# Fitting a helical minibinder to a cupin barrel

This site on the Cupin 2 conserved barrel domain-containing protein posed a mixed chemical problem. Its strands displayed leucine and isoleucine among arginines, glutamates and histidines, so a binder had to cover nonpolar surface while accommodating the charged and polar groups beside it. The starting point was an 85-residue helical minibinder. All structures and outcomes here were computed rather than measured, and real binding may differ.

Target sequence: MGRMDDVTALAAEHLALARKDPHGRSAYLFLHDGPLRQSVIALTQGSSLEEHNTPPAASIHVLQGSVRLTEGTADQDIPAGCVQRVPPLRHGVLALEDAVFILTAVTGTD

Starting binder sequence: HSYESIEELKDELLKALVEFAVNNGYAWNWAERVYQLFLKYYKENGGKVDVKELVKYIAEKMPDEKEKKLIRKAKKVFEDVLERR

This is the structural model for those sequences.
Amino acid sequence: MGRMDDVTALAAEHLALARKDPHGRSAYLFLHDGPLRQSVIALTQGSSLEEHNTPPAASIHVLQGSVRLTEGTADQDIPAGCVQRVPPLRHGVLALEDAVFILTAVTGTD
Amino acid sequence: HSYESIEELKDELLKALVEFAVNNGYAWNWAERVYQLFLKYYKENGGKVDVKELVKYIAEKMPDEKEKKLIRKAKKVFEDVLERR
């Protein structure tokens, strides 16, 4: 019998945790299968994440709220229900409102 | 508490590094890079880990002082996961 994760429950849990966090952030890696990673990430309005390196193949799937991907001076807003490829250049993620998203990434193997 | 396998330890470490990275405002790739350096250290040292030496090893690989300081702040994460007996 395989294990499953309830992403709706994870989203609610991690949004609550983010609201208690002094910096408005919470994350949990719920899937680690060879090169495949999936995390739930919650950010309160105005909170942000910064990426310093070009990521491997990755996507952001917004479950609740909306976020802005920033790439240099180019911005892409992602509303709930939408999936966006993470761009190859260095970027940031800004919560435009309290938001929760799934990050999927394909990286190197263990 | 102890780990039943190295794979369980690796899983717990990556989970902890992702949480740490996001709490400090960094996205997932920072955590993955640190995790890969741990794997390299682990392999090069025959599966033996000294957290102080590990932190020094990873910090020496960071590109600037801001990231070196963040690795030193992550020492507690490494201790909590790797020294769990």

The binder's helix 1 lay across target A27, Y28, L29 and H32. The following loop made backbone hydrogen bonds with target E50, and helix 2 reached target R37, N53, L103 and T107. Each mutant was built on the best design so far, and its swaps were carried forward only if it improved on that design.

## Helix 2 and the neighbouring helices

E32D was predicted to bind more weakly than the starting design. In helix 2, the shorter aspartate kept the salt bridge to target R37 and the packing against target T107, while binder R33 lost its hydrogen bond to target N53. Glutamate's extra reach may have allowed a more comfortable geometry.

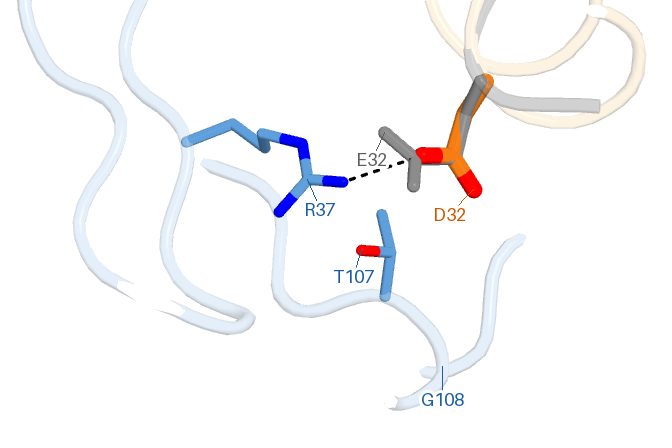
E32D with the old side chain in gray, the new one in orange, and target R37, T107 and G108 in blue. The close-ups each come from a single predicted structure, whose polar contacts are dashed; the text follows the consensus of the predictions, so the two can differ.

The N23F+E32D mutant, set against the starting design, was a weaker predicted binder. At the end of helix 1, F23 kept the backbone hydrogen bond to target R25 and added contact with target D21. Binder D32 gained a hydrogen bond to target T107, and binder K66 a salt bridge to target E50. These additions did not explain the decline.

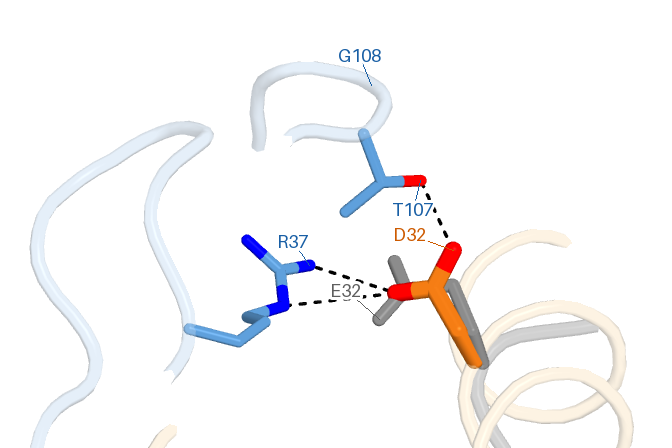
The E32D swap beside target R37, T107 and G108.

The R33T mutant was expected to bind about equally well, and was not kept. Threonine in helix 2 only grazed target N53, to which arginine had hydrogen-bonded, and binder K66 again paired with target E50. The lost bond was perhaps worth little, or was offset by that pairing.

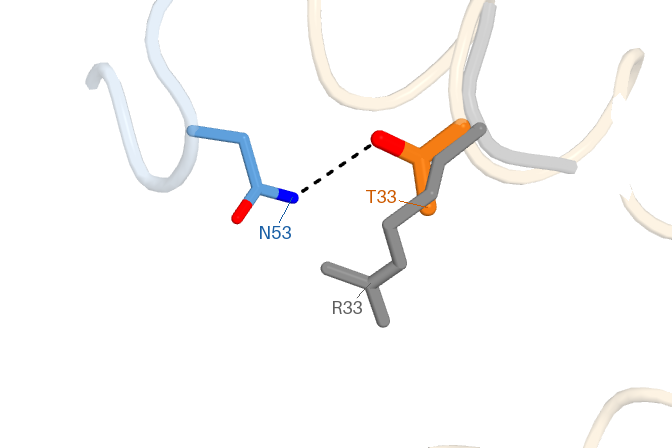
R33T beside target N53.

Predicted affinity for V18E went down. Valine in helix 1 had rested against target L29, whereas glutamate hydrogen-bonded to target S39. Binder V22 lost contact with target I41, although binder E67 reached target H52. Placing a carboxylate among nonpolar side chains probably cost more than the new bonds repaid.

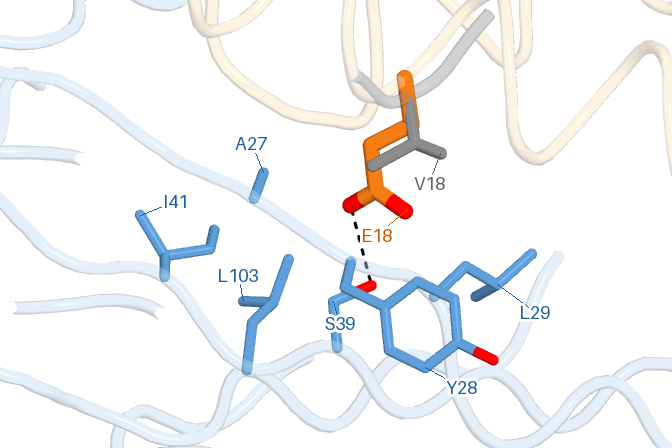
V18E among target A27, L29, S39, I41 and L103.

Introducing K66H had no appreciable effect on predicted binding. This helix 4 lysine had only brushed target E50 and H52 in the starting design, and histidine made no lasting contact, so there was apparently little to lose. Lysine stayed.

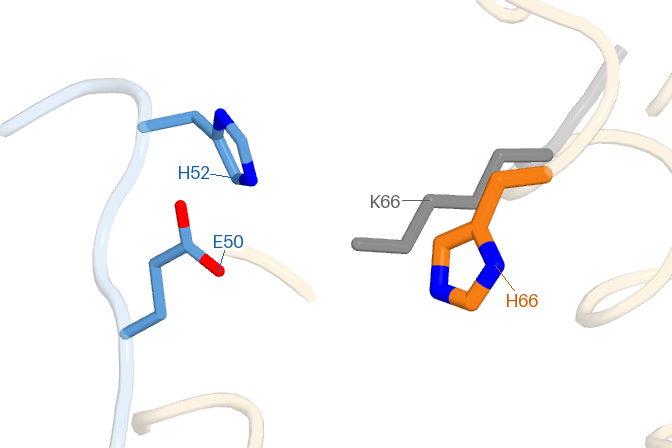
K66H near target E50 and H52.

E32Y was weaker than the starting design in the predictions. Tyrosine lay against target R37, A105 and T107 but could not replace the salt bridge. Binder D11 and W28 gained packing, while binder V18 and R33 lost their contacts with target L29 and N53, respectively. Together with E32D, this suggested that both the charge and the length of glutamate mattered.

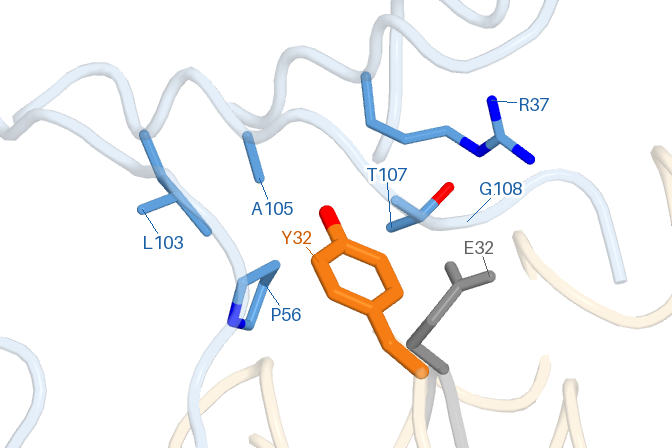
E32Y with target R37, L103, A105 and T107.

## The start of helix 2

The E19R+N29S mutant, set against the starting design, was a stronger predicted binder and became the best design so far. Position 19 in helix 1 only skimmed target A27 with either residue. Binder N29 had hydrogen-bonded to target E51 and packed against target P55, while serine sat lightly by target E51 and N53. Neighbouring binder W28 gained contact with target R37 and T107. The smaller residue may have let helix 2 settle differently, but neither swap was tested alone.

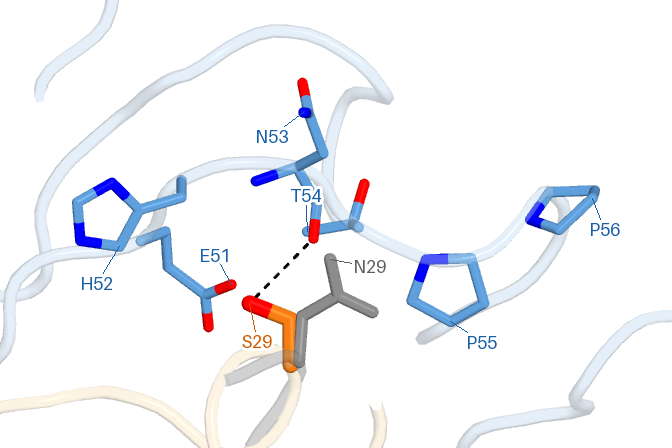
N29S beside target E51, H52, N53 and P55.

The W28E mutant was predicted to bind better, and the swap was carried forward with R19 and S29. Tryptophan had touched target R37, L103, A105 and T107. Glutamate kept only the L103 contact, and binder E67 gained a hydrogen bond to target H52. The indole may have been too bulky here, and glutamate generally suits the first turn of a helix, although the contacts established neither explanation.

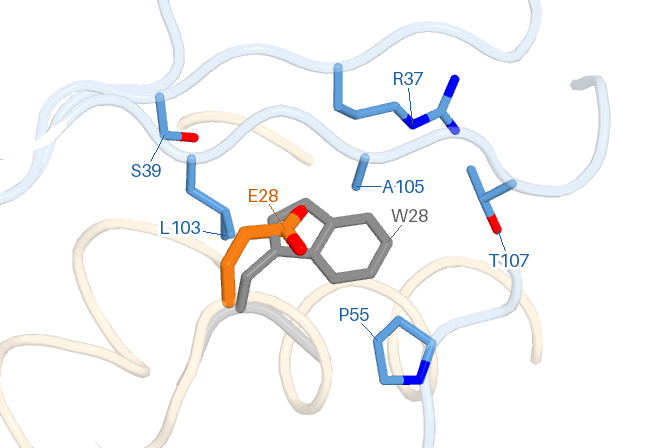
W28E among target R37, S39, L103, A105 and T107.

## Helix 1 and the connecting loop

Predicted affinity for L14Q+V22F+N24Y+Y26S fell sharply, and no reliable bound arrangement emerged. Binder L14 had packed against target L29, H32 and R37, and binder V22 against target A27, I41 and L49. Binder Y26 had covered target H52, while binder N24 hardly reached target R25. Making two packing residues polar while enlarging a third plausibly spoiled the fit, but no single swap could be blamed.

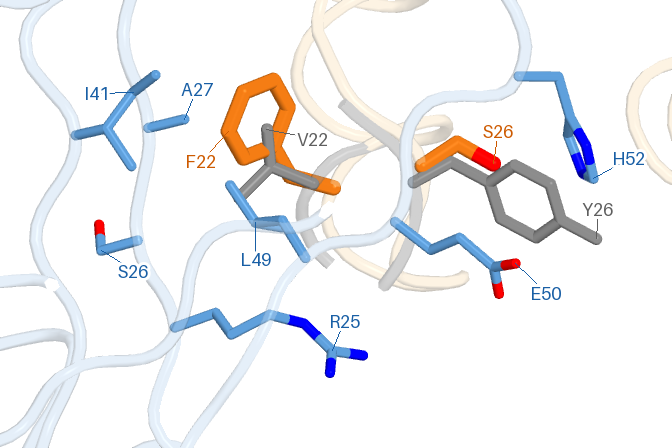
V22F+Y26S with target A27, I41, L49 and H52.

Introducing V22D+N23Q+Y35N+E67N severely impaired predicted binding and left the binder's placement uncertain. Aspartate put a charge where valine had met nonpolar side chains. The other swaps altered residues that had hydrogen-bonded to the target: binder N23 to R25 through the backbone, binder Y35 to D110, and binder E67 to H52. Burial of the charge was one plausible cause.

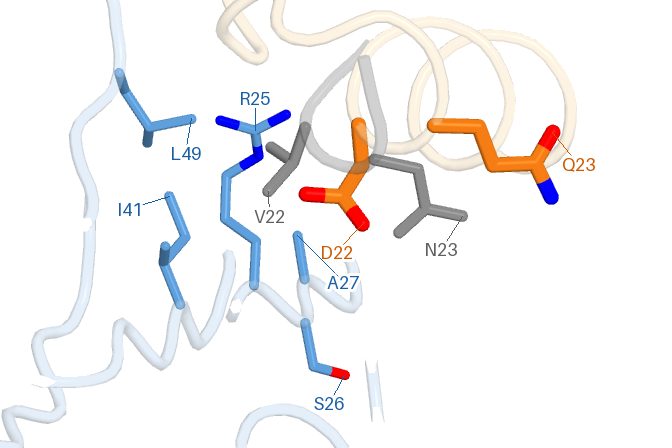
V22D+N23Q near target R25, A27, I41 and L49.

L14W+G25W+A27R+Q36Y was computed to be far weaker than the best design so far, with no dependable docking. Binder G25 and A27 had both made backbone hydrogen bonds to target E50, a close approach that large side chains could have obstructed. Tryptophan also added bulk at the packed position 14, whereas binder Q36 in helix 2 had been peripheral.

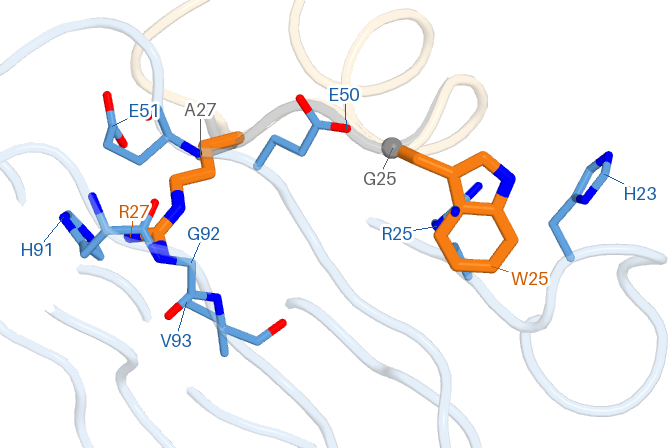
A27R+G25W laid onto the earlier design's pose, with target H23, R25, E50, E51 and H91.

The R19L+V22K+G25R+E28F mutant, set against the best design so far, was a much weaker predicted binder and could not be placed with confidence. Binder R19 had made little contact, but the other swaps brought a charge to the nonpolar patch around target I41, a long side chain to the loop glycine, and an aromatic ring back toward target L103. Any of these could have contributed.

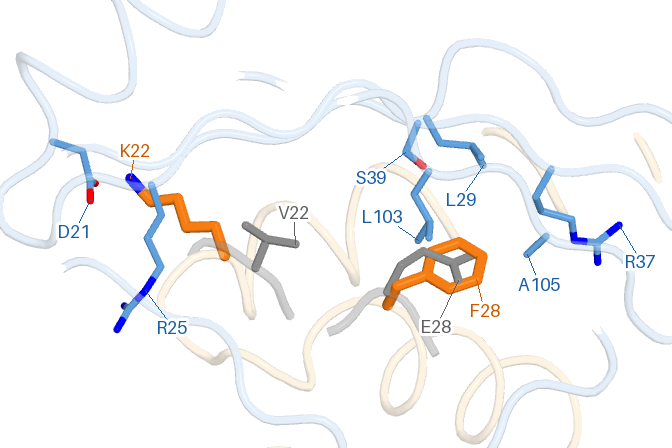
V22K+E28F laid onto the earlier design's pose, with target D21, R25, L29, R37 and L103.

The G25N+S29F mutant was expected to bind far worse. Binder N25 kept the backbone bond to target E50 and touched target R25. Binder S29, which by now hydrogen-bonded to target E51, gave way to a ring contacting a broad target surface that included P55, V86, H91 and L103. Binder E28 gained a bond to target S39, but binder V22 left target I41 and binder E67 lost target H52. The added bulk may have levered the binder out of its earlier fit.

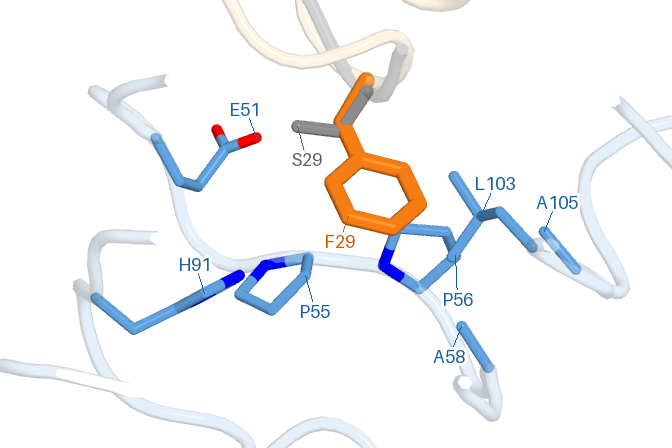
S29F among target E51, P55, P56, A58, H91 and L103.

Predicted affinity for D11N+Y26V+A27T+E28Q stayed about the same, and the swaps were not kept. Binder N11 still hydrogen-bonded to target H32, and binder V26 still packed against target H52. Binder T27 kept the backbone bond to target E50 and added a hydrogen bond to target E51, while binder Q28 retained target L103 and bonded to target S39. Binder K15 lost its packing against target Y28. The swaps were probably tolerated because each preserved its predecessor's main contact.

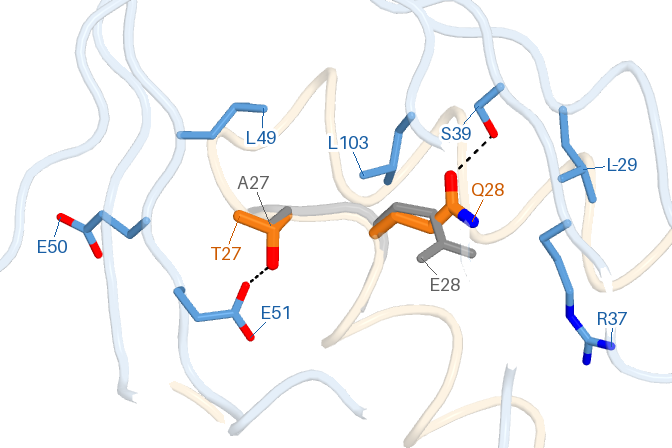
A27T+E28Q with target S39, L49, E50, E51 and L103.

Introducing D11T+V22E+G25V+E67Y greatly weakened modelled binding, leaving no trustworthy picture of the complex. Binder D11 and E67 had hydrogen-bonded to target H32 and H52, respectively. A charge at binder position 22 and a branched residue replacing the loop glycine seemed the likelier causes, though neither was isolated.

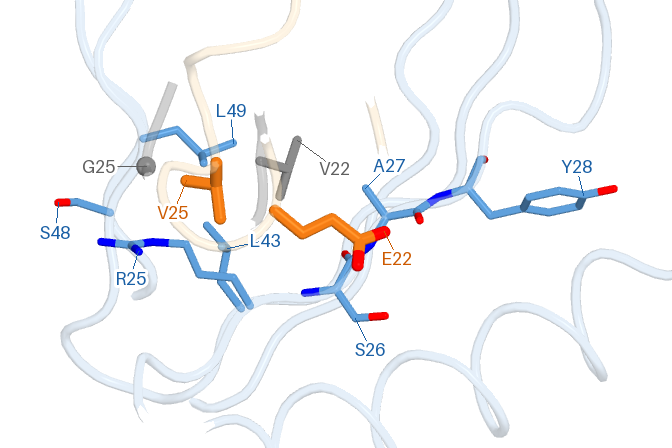
G25V+V22E laid onto the earlier design's pose, with target R25, A27, S48 and L49.

## Across both helices and the loops

Y26F+L39V was roughly equivalent to the best design so far in predicted binding, and was not adopted. Phenylalanine covered target H52 as tyrosine had, suggesting that the hydroxyl was dispensable. Shortening binder L39 in helix 2 removed its contact with target D110, and binder E67 lost its bond to target H52, at little apparent net cost.

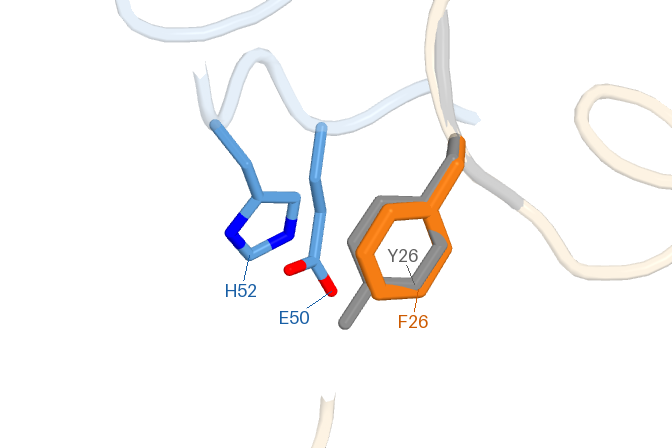
Y26F beside target E50 and H52.

The K15I+W30L mutant, set against the best design so far, was an equivalent predicted binder and was also left behind. Isoleucine in helix 1 kept lysine's packing against target Y28 and L29 but lost the hydrogen bond to the L29 backbone. Binder position 30 went from a faint contact with target N53 to none that persisted. The bonds from binder D11 to target H32 and from binder Y35 to target D110 also disappeared, so neither seemed essential.

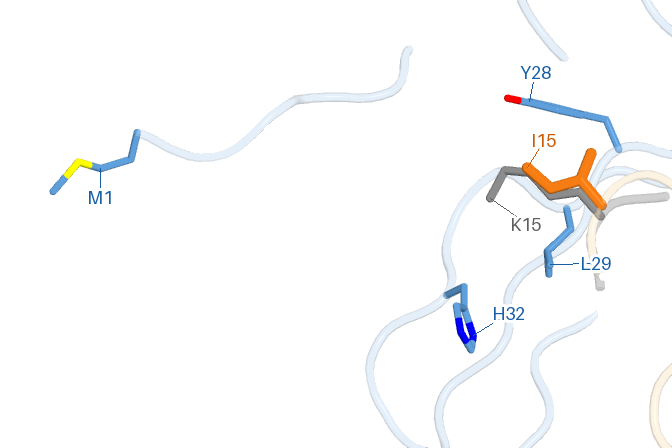
K15I with target M1, Y28, L29 and H32.

The E28P+R33H+V34A+D64E mutant was predicted to bind better, and all four swaps were carried forward. Proline kept the contact with target L103 and added target I41. Binder H33 hydrogen-bonded to and packed against target N53, as arginine had, and binder S29 gained packing there too. Binder position 34 stayed clear of the target, while E64, in a binder loop, just reached target H52 and R90. Compact, nonpolar and suited to the start of a helix, proline was a plausible contributor, but the gain belonged to the whole set.

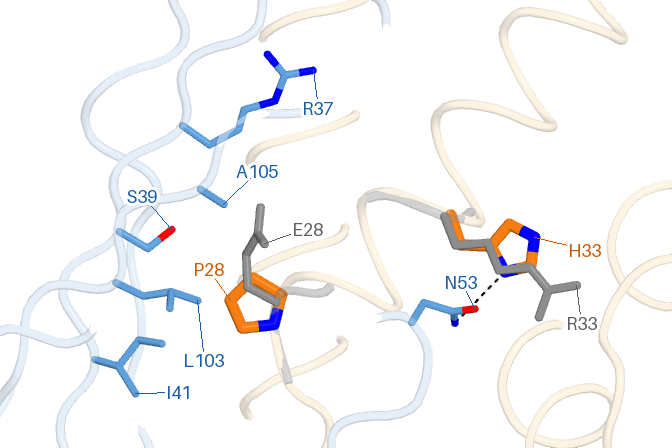
E28P+R33H with target R37, S39, I41, N53 and L103.

Predicted affinity for R19V+V22D+G25F+E64L dropped steeply, and the binding geometry was unresolved. Binder R19 and E64 had scarcely met the target. Suspicion therefore fell on the aspartate facing target I41 and L49, and on the ring replacing the glycine that had paired with target E50.

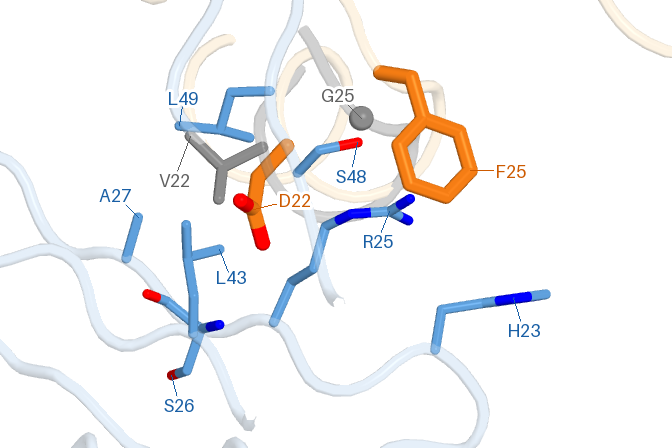
G25F+V22D laid onto the earlier design's pose, with target H23, R25, A27, S48 and L49.

## The whole interface

The best design overall carried E19R+W28P+N29S+R33H+V34A+D64E. It was predicted to bind far better than the starting design, and its interface was modelled with confidence.

Final binder sequence: HSYESIEELKDELLKALVRFAVNNGYAPSWAEHAYQLFLKYYKENGGKVDVKELVKYIAEKMPEEKEKKLIRKAKKVFEDVLERR

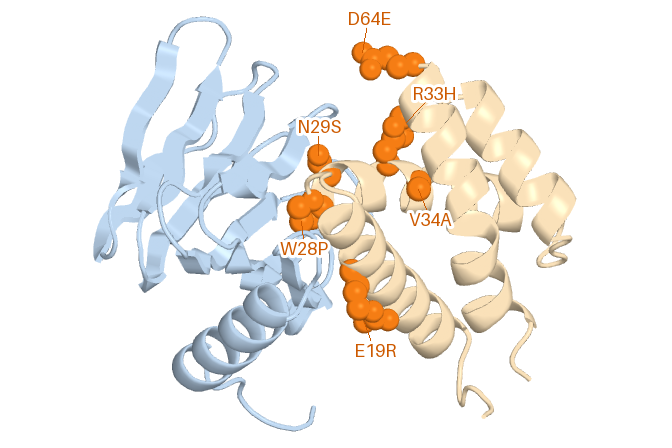
The final complex, with the target in pale blue, the binder in pale orange and the side chains that differ from the start as orange spheres.

The predictions favored a nonpolar face on helix 1, with binder L14, V18 and V22 covering target L29, A27, I41 and L49, followed by a loop whose backbone at G25 and A27 paired with target E50. In helix 2, they favored something smaller than tryptophan at position 28, with proline in the best combination, alongside a small serine at 29 and a glutamate at 32 reaching target R37. Binder positions 11, 15, 26, 27, 33 and 66 each tolerated at least one alternative.

The changes to avoid were a carboxylate at binder position 18, a shorter or aromatic residue at 32 and, probably, charge or bulk at 22 and any replacement of G25. Every mutant altering either of those last two positions fared far worse, although always with other swaps present. Extra contacts alone were a poor guide, and the predictions generally preferred compact side chains that preserved the nonpolar packing and backbone pairing.